# Side-chain swaps in an antibody against TsaE

The target is TsaE, a tRNA threonylcarbamoyladenosine biosynthesis protein from a Bacteroidia bacterium: MESKLVYKNLDELPVVAEKILNFANGCKVFAFYGELGTGKTTIIKAICEYLHVTDQTSSPSFNILHEYVTQNNTPIYHFDFYRIKNLNEVYDLGFENYINGENYCFIEWPQNMEQLLDVKNVKIEINVEDEQRVLMLSL

The starting binder is an antibody Fv: VH: DVQLQESGPGLVKPSQSLSLTCSVTGYSITSGILWNWIRQFPGNKLEWMGYINNKGSSKYNPSLKNRVSITRDTSKNQFFLKLNSVTAEDTARYYCTRDLEGLDYWGQGTLVTVSA VL: DIVMTQSQKFMSTSVGDRVSITCKASQNIFNDVAWYQQKPGQSPKLLIYSASSRFTGVPDRFTGSGSGTDFTLTINNMKSEDLADYFCQQDLFIILTFGAGTKLELK

A model of the two together, with the target as the first chain:
Amino acid sequence: MESKLVYKNLDELPVVAEKILNFANGCKVFAFYGELGTGKTTIIKAICEYLHVTDQTSSPSFNILHEYVTQNNTPIYHFDFYRIKNLNEVYDLGFENYINGENYCFIEWPQNMEQLLDVKNVKIEINVEDEQRVLMLSL
Amino acid sequence: DVQLQESGPGLVKPSQSLSLTCSVTGYSITSGILWNWIRQFPGNKLEWMGYINNKGSSKYNPSLKNRVSITRDTSKNQFFLKLNSVTAEDTARYYCTRDLEGLDYWGQGTLVTVSA
Amino acid sequence: DIVMTQSQKFMSTSVGDRVSITCKASQNIFNDVAWYQQKPGQSPKLLIYSASSRFTGVPDRFTGSGSGTDFTLTINNMKSEDLADYFCQQDLFIILTFGAGTKLELK
């Protein structure tokens, strides 16, 4: 299953977030592929807003893992693997426990640890074309 | 200005392969996102056949049962359609298009007739 | 596959009229609908994308509306040059599907 989403203006992001969650059909692990500056973090934040995130809690690894809390006190996990140097950093996080859990996981730069992403996940590839963001979704 | 132009044989015999070229000017096929082939049957029905993306990866309509392939030559800024094992039911006008917010640029289309 | 249904295959109209062409999707596609105009002997031309956004150069008498499953293309102040086939198309999934088309004719 595959989908294409296009947006230009930030006020479209609530609808984009809704479409991404609808495409996921209950899958809670999301992998974001795109160059620096394509808007991966912006889209993740829009999804978190759609999910009613109210706060960000402390995390043992602030530069790799960000933890958010929804209005229903459920955690959401946001991983950024841009700066990892080896897979032991990912193992040391206990990453496998997060992606095998029941909570949303949003992963930036998954190509740096692709072999560890061995669960069903929504793949999101982001490109910029003619001042627009083009998202290619696949499961 | 972006322009697309289809070319290829207008008559193909049953069981042979249909091969078409889309020549693109005014825009690089490596800069767009999706480059499509669409056909229109007698009676006006439109059918999406598949795309090739800016990285050279292709996807096809499952209804074509693996008869279709879409490839490109970036040095000539062209992409190609090959449809194998054609029958009279493949008689249609074939269009190449660019897909961004919608199918915003279309070629003129080329009529392909499958007949003995 | 998402089925796009245009229930009116032919519509008779007059110059100056307001014409509405409908399209129904078999499931929720949000605003991911495009509309195309095709005149005899020509390729389709994009009119509307994202349900209501006019493509560059499209006259403002063409308006798109709807969301979810029900979509409408409206032509205000119909002109003779607007006599054409009109197709809706879903753009939510990679496998693109089109309505069967609606042909506008003069009364």

The site spans the target's opening residues (Met1 to Val6), a helix (Glu18 to Phe23) and strands and a loop from Asn127 to Met136. Binder residues carry H: or L: for heavy or light chain, numbered sequentially along each; unprefixed residues are the target's. All structures and binding changes are computed predictions, not measurements.

## L: isoleucine 94 to histidine

Is predicted binding preserved in this variant?

Result: No, it is greatly reduced. L:Ile94 makes a backbone hydrogen bond with Glu2 and packs against Glu2, Ser3, Lys4 and Met136. Histidine yields no reliable binding pose, suggesting that a polar ring fits poorly here.

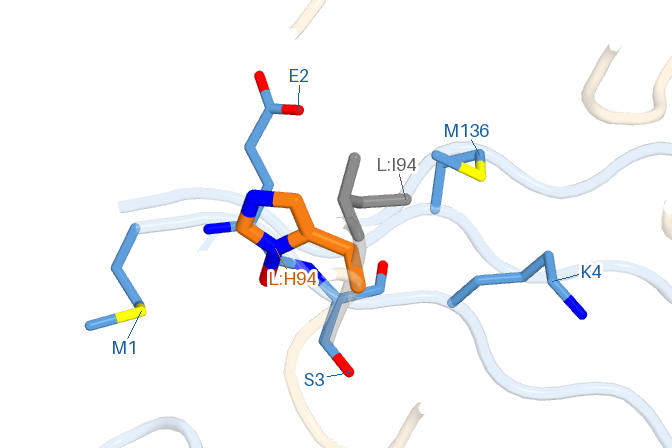
L: isoleucine 94 to histidine near Glu2 and Met136, with the old side chain gray, the new orange and target residues blue. These views use one predicted model apiece and draw its polar contacts as dashes; only those that persist from model to model count as bonds in the text.

## L: phenylalanine 93 to tyrosine

Is it correct that this variant outperforms the working design?

Result: Correct, it is predicted to bind better, and the swap is kept. Both rings lie against Met1, so the contacts leave the gain unexplained.

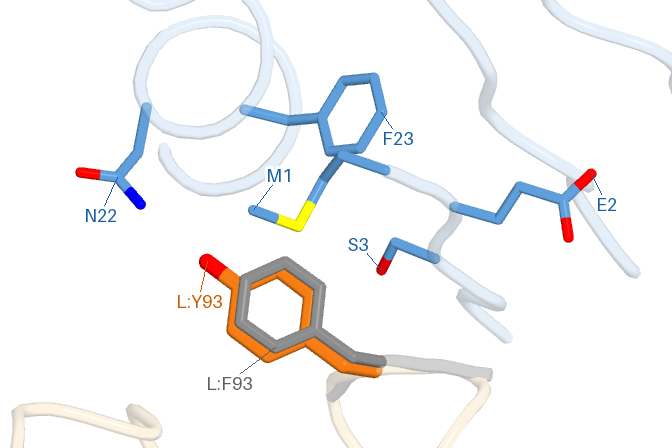
L: phenylalanine 93 to tyrosine near Met1 and Asn22.

## L: isoleucine 94 to phenylalanine

Does predicted binding get worse or better?

Result: Much worse, most likely. Isoleucine's fit along Glu2 and Ser3 gives way to an uncertain pose. Phenylalanine is nonpolar, so ring shape or bulk may be the trouble.

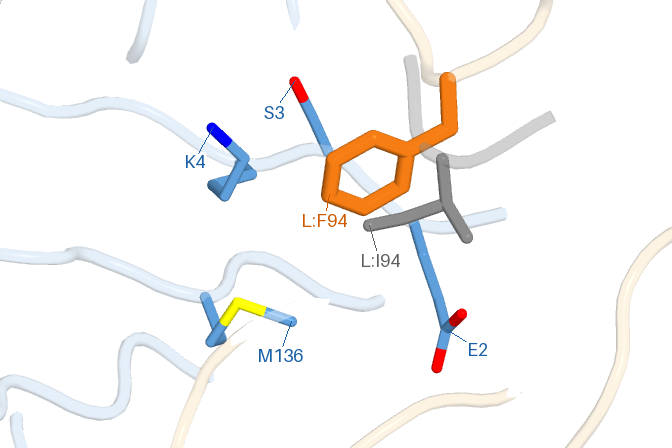
L: isoleucine 94 to phenylalanine near Glu2 and Ser3.

## H: lysine 55 to serine

Would this swap strengthen the binder's grip?

Result: No, predicted binding stays roughly where it was. This CDR-H2 lysine only grazes Glu125, and serine makes no lasting contact. The position appears peripheral, and H:Lys55 stays.

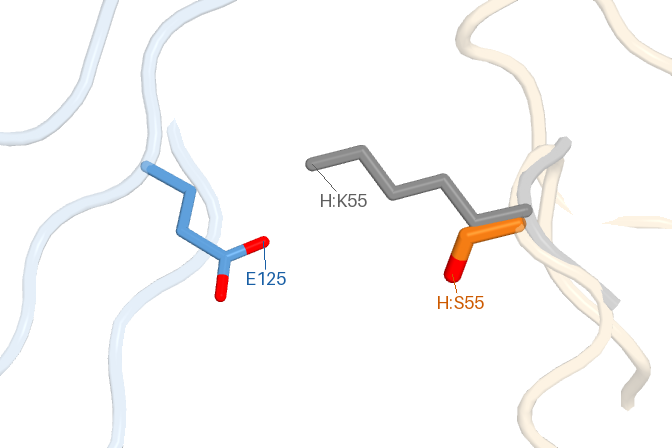
H: lysine 55 to serine near Glu125.

## H: glutamate 101 to threonine

Is this swap worth making?

Result: Probably, yes. A gain in binding is predicted, and H:Thr101 joins the working design. Glutamate rests against Gln132, whereas threonine just brushes Val6 and Gln132. Removing a negative charge near the acidic Glu129 and Asp130 may help, though the contacts do not establish that.

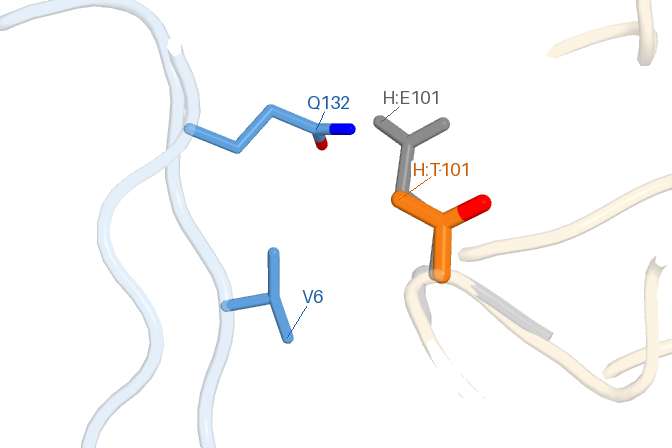
H: glutamate 101 to threonine near Val6 and Gln132.

## L: isoleucine 94 to leucine

Does this variant preserve predicted binding?

Result: No, it is reduced. Leucine still lies along Glu2 and Ser3 but loses the backbone hydrogen bond and the Met136 contact. H:Lys59 also loses its Glu2 salt bridge, and new bonds elsewhere do not compensate. Isoleucine's branching close to the backbone may hold CDR-L3 against the target.

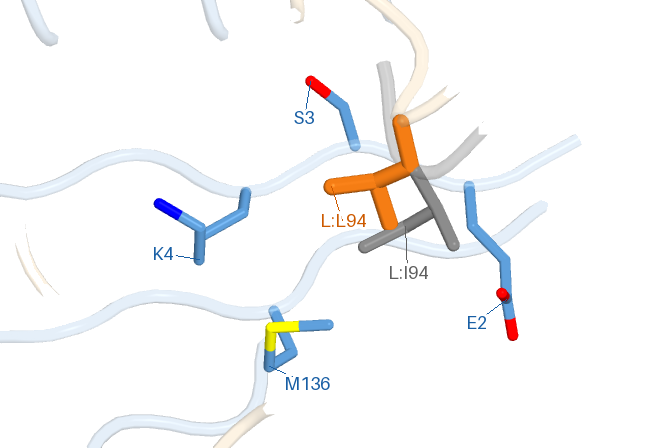
L: isoleucine 94 to leucine near Glu2 and Met136.

## H: glycine 32 to isoleucine

Is it fair to say this variant beats the working design?

Result: No, it is predicted to underperform badly. Glycine in CDR-H1 only skims Glu129. Isoleucine reaches Asn127, Val134 and Met136, but H:Leu100 comes away from Glu129 and L:Ile94 from Met136. The added bulk seems to unseat other contacts.

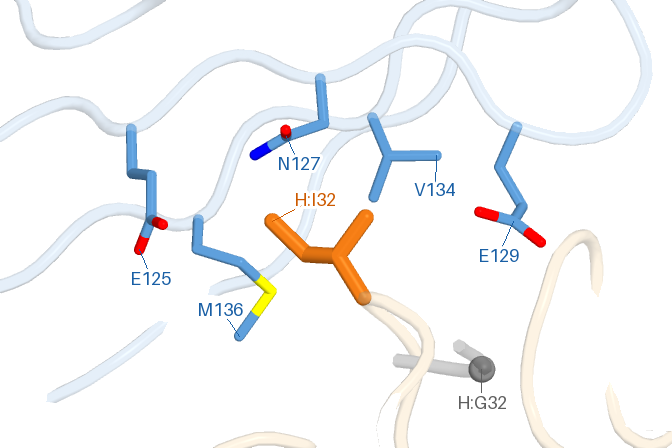
H: glycine 32 to isoleucine near Asn127, Val134 and Met136, with the old binder laid onto the new pose.

## L: leucine 96 to tyrosine

Is binding expected to get worse or better?

Result: Better, most likely, and L:Tyr96 is carried forward. Leucine has no stable target contact, while tyrosine just reaches Lys4. Hydrogen bonds also appear from H:Tyr51 to Glu2 and L:Tyr93 to Asn22, though L:Ile94 loses some packing. The benefit may be partly indirect.

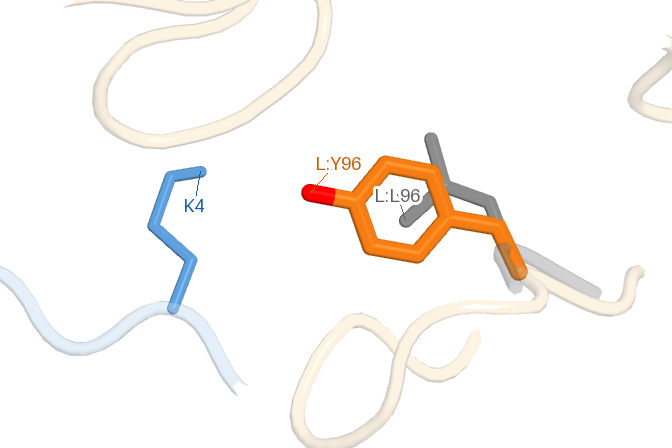
L: leucine 96 to tyrosine near Lys4.

## L: aspartate 91 to glutamate and L: isoleucine 95 to proline

Would these swaps tighten the grip?

Result: No, the modelled grip weakens sharply. Either acid barely reaches Lys4, neither residue at L:95 holds the target, and H:Leu100 loses its Glu129 packing. Proline might distort the backbone beside L:Ile94, but the two swaps cannot be separated.

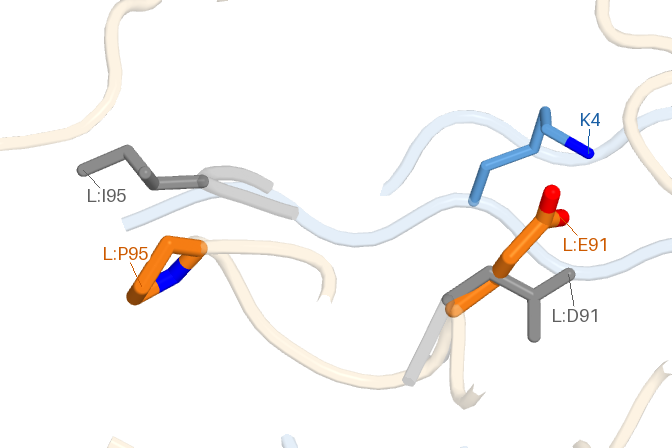
L: aspartate 91 to glutamate and L: isoleucine 95 to proline, with Lys4.

## H: aspartate 99 to tyrosine

Is this one worth trying?

Result: Probably not; binding is predicted to fall steeply. Aspartate in CDR-H3 forms a salt bridge with Lys4. Tyrosine packs against that lysine and hydrogen bonds to it, yet H:Leu34 loses Met136 and H:Tyr51 its bond to Glu2. A compact negative charge seems to suit this spot, even though L:Asp91 picks up a bridge to Lys4.

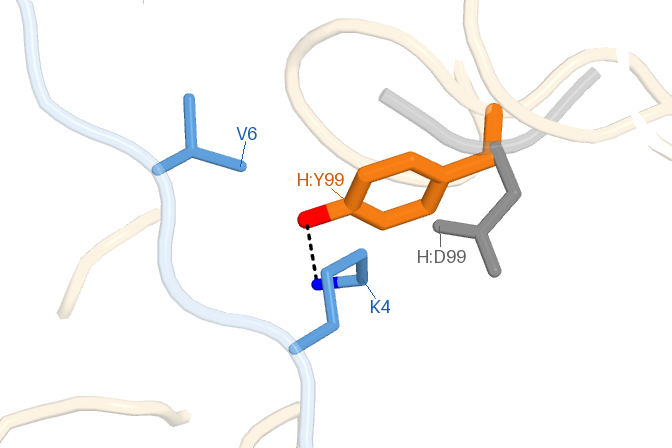
H: aspartate 99 to tyrosine near Lys4 and Val6.

## H: arginine 98 to tyrosine

Is predicted binding preserved here?

Result: Yes, essentially preserved. Arginine now hardly touches Asp130, while tyrosine packs against Glu129 and hydrogen bonds to it. The added contacts bring no clear advantage, so the swap is not kept.

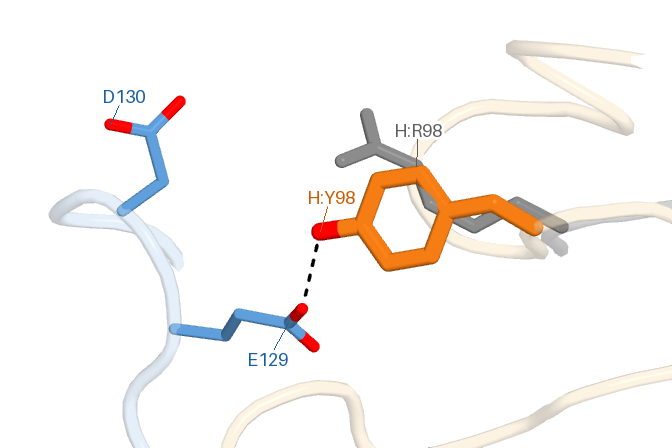
H: arginine 98 to tyrosine near Glu129 and Asp130.

## L: tyrosine 93 to phenylalanine

Is it correct that this reversal outperforms the working design?

Result: Incorrect; predicted binding is on par, and tyrosine stays. Both rings rest on Met1 and Phe23, and only tyrosine hydrogen bonds to Asn22. Despite the earlier gain, the hydroxyl appears dispensable in this background.

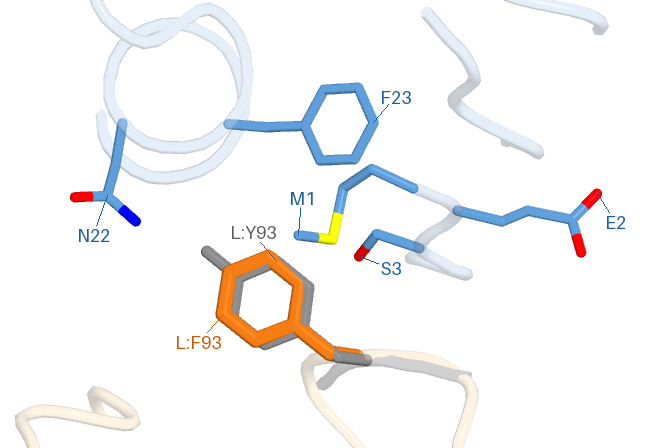
L: tyrosine 93 to phenylalanine near Met1, Asn22 and Phe23.

## H: glycine 32 to arginine and H: tyrosine 51 to histidine

Does this pair make predicted binding worse or better?

Result: Worse, most likely. Arginine retains glycine's backbone hydrogen bond to Glu129 and adds packing on Asn127. Histidine gives up tyrosine's packing and hydrogen bond with Glu2. Crowding at H:32, the lost Glu2 contact or both could be responsible.

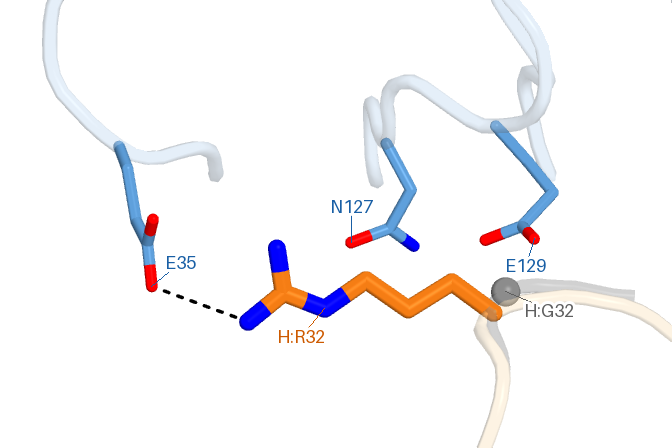
H: glycine 32 to arginine near Asn127 and Glu129.

## H: serine 31 to histidine

Would this swap strengthen the hold on the target?

Result: No, computed binding is about level, and serine remains. Its hydrogen bond to Glu129 becomes a glancing contact with histidine. Glu129 has other partners, which may make this bond expendable.

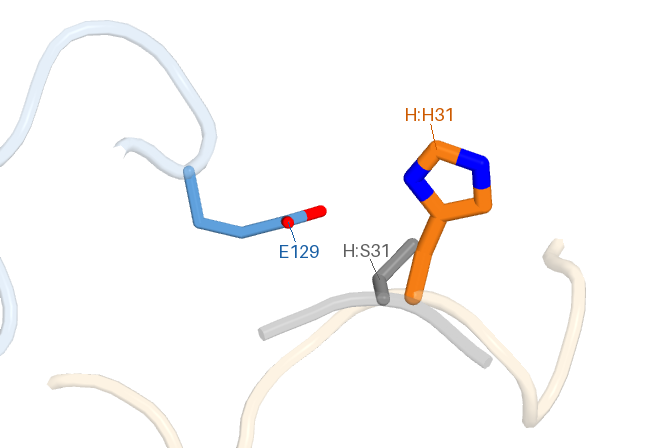
H: serine 31 to histidine near Glu129.

## H: arginine 98 to histidine and L: aspartate 91 to glutamine

Are these swaps worth making together?

Result: Probably, yes. Binding is predicted to improve, and both are kept. Histidine trades arginine's faint Asp130 contact for a hydrogen bond to Glu129, while glutamine, like aspartate, only brushes Lys4. H:Tyr51 gains packing on Met136, and H:Leu100 on Gln132. Tyrosine at H:98 also bonds to Glu129 without benefit, so that bond alone is an unlikely explanation, and neither swap can claim the credit.

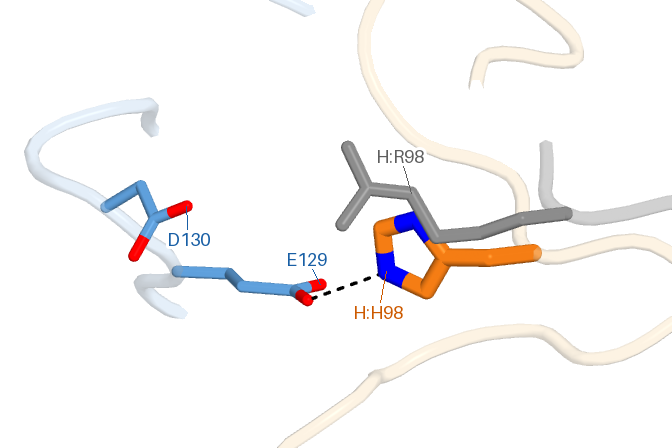
H: arginine 98 to histidine near Glu129 and Asp130.

## L: tyrosine 93 to leucine

Does predicted binding survive this swap?

Result: Yes, it is essentially unchanged, and tyrosine is retained. Leucine keeps the packing on Met1 and Ser3 and adds Phe23, suggesting that this patch needs nonpolar bulk but no ring.

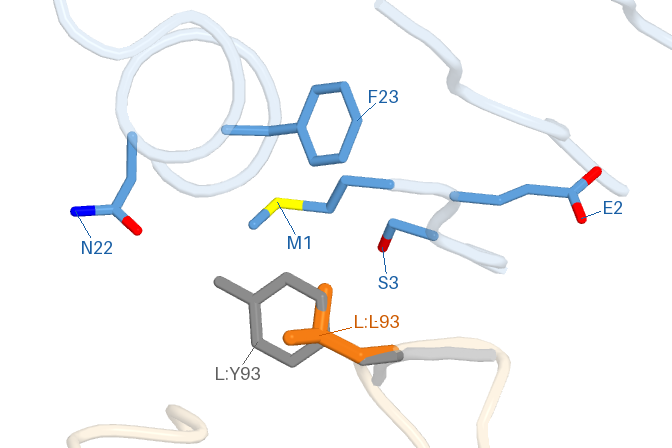
L: tyrosine 93 to leucine near Met1, Ser3 and Phe23.

## The final design

The best design carries H:His98, H:Thr101, L:Gln91, L:Tyr93 and L:Tyr96. It has a confidently modelled interface and is predicted to bind far better than the start.

Final sequence: VH: DVQLQESGPGLVKPSQSLSLTCSVTGYSITSGILWNWIRQFPGNKLEWMGYINNKGSSKYNPSLKNRVSITRDTSKNQFFLKLNSVTAEDTARYYCTHDLTGLDYWGQGTLVTVSA VL: DIVMTQSQKFMSTSVGDRVSITCKASQNIFNDVAWYQQKPGQSPKLLIYSASSRFTGVPDRFTGSGSGTDFTLTINNMKSEDLADYFCQQQLYIIYTFGAGTKLELK

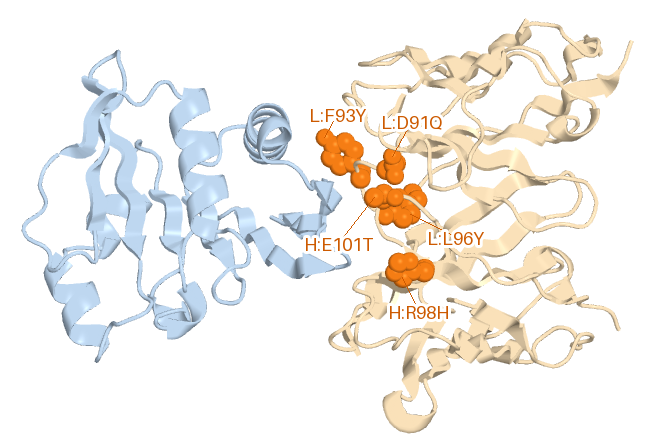
The final complex, with the target pale blue, the binder pale orange and side chains differing from the start as orange spheres.

## What this target wants

The predictions favor close backbone pairing along Glu2 to Lys4, supplied by L:Leu92 and L:Ile94, with isoleucine preferred over every alternative tried at L:94. Lys4 is best met by a short acid at H:99, supported by L:Tyr96, which hydrogen bonds to it in the final model.

Glu129 takes hydrogen bonds from H:Tyr27, H:His98 and the H:Ile33 backbone, while neutral threonine is favored over glutamate at H:101, beside Gln132. H:Leu34 and H:Tyr51 cover Met136, and H:Tyr51 also bonds to Glu2. On the helix, L:Phe30 packs while L:Asn31 and L:Asp32 hold Lys19, though these three are untested. L:93 accepts an aromatic ring or leucine.

The predictions disfavor rings or leucine at L:94, tyrosine at H:99, bulk at H:32, and glutamate at L:91 combined with proline at L:95.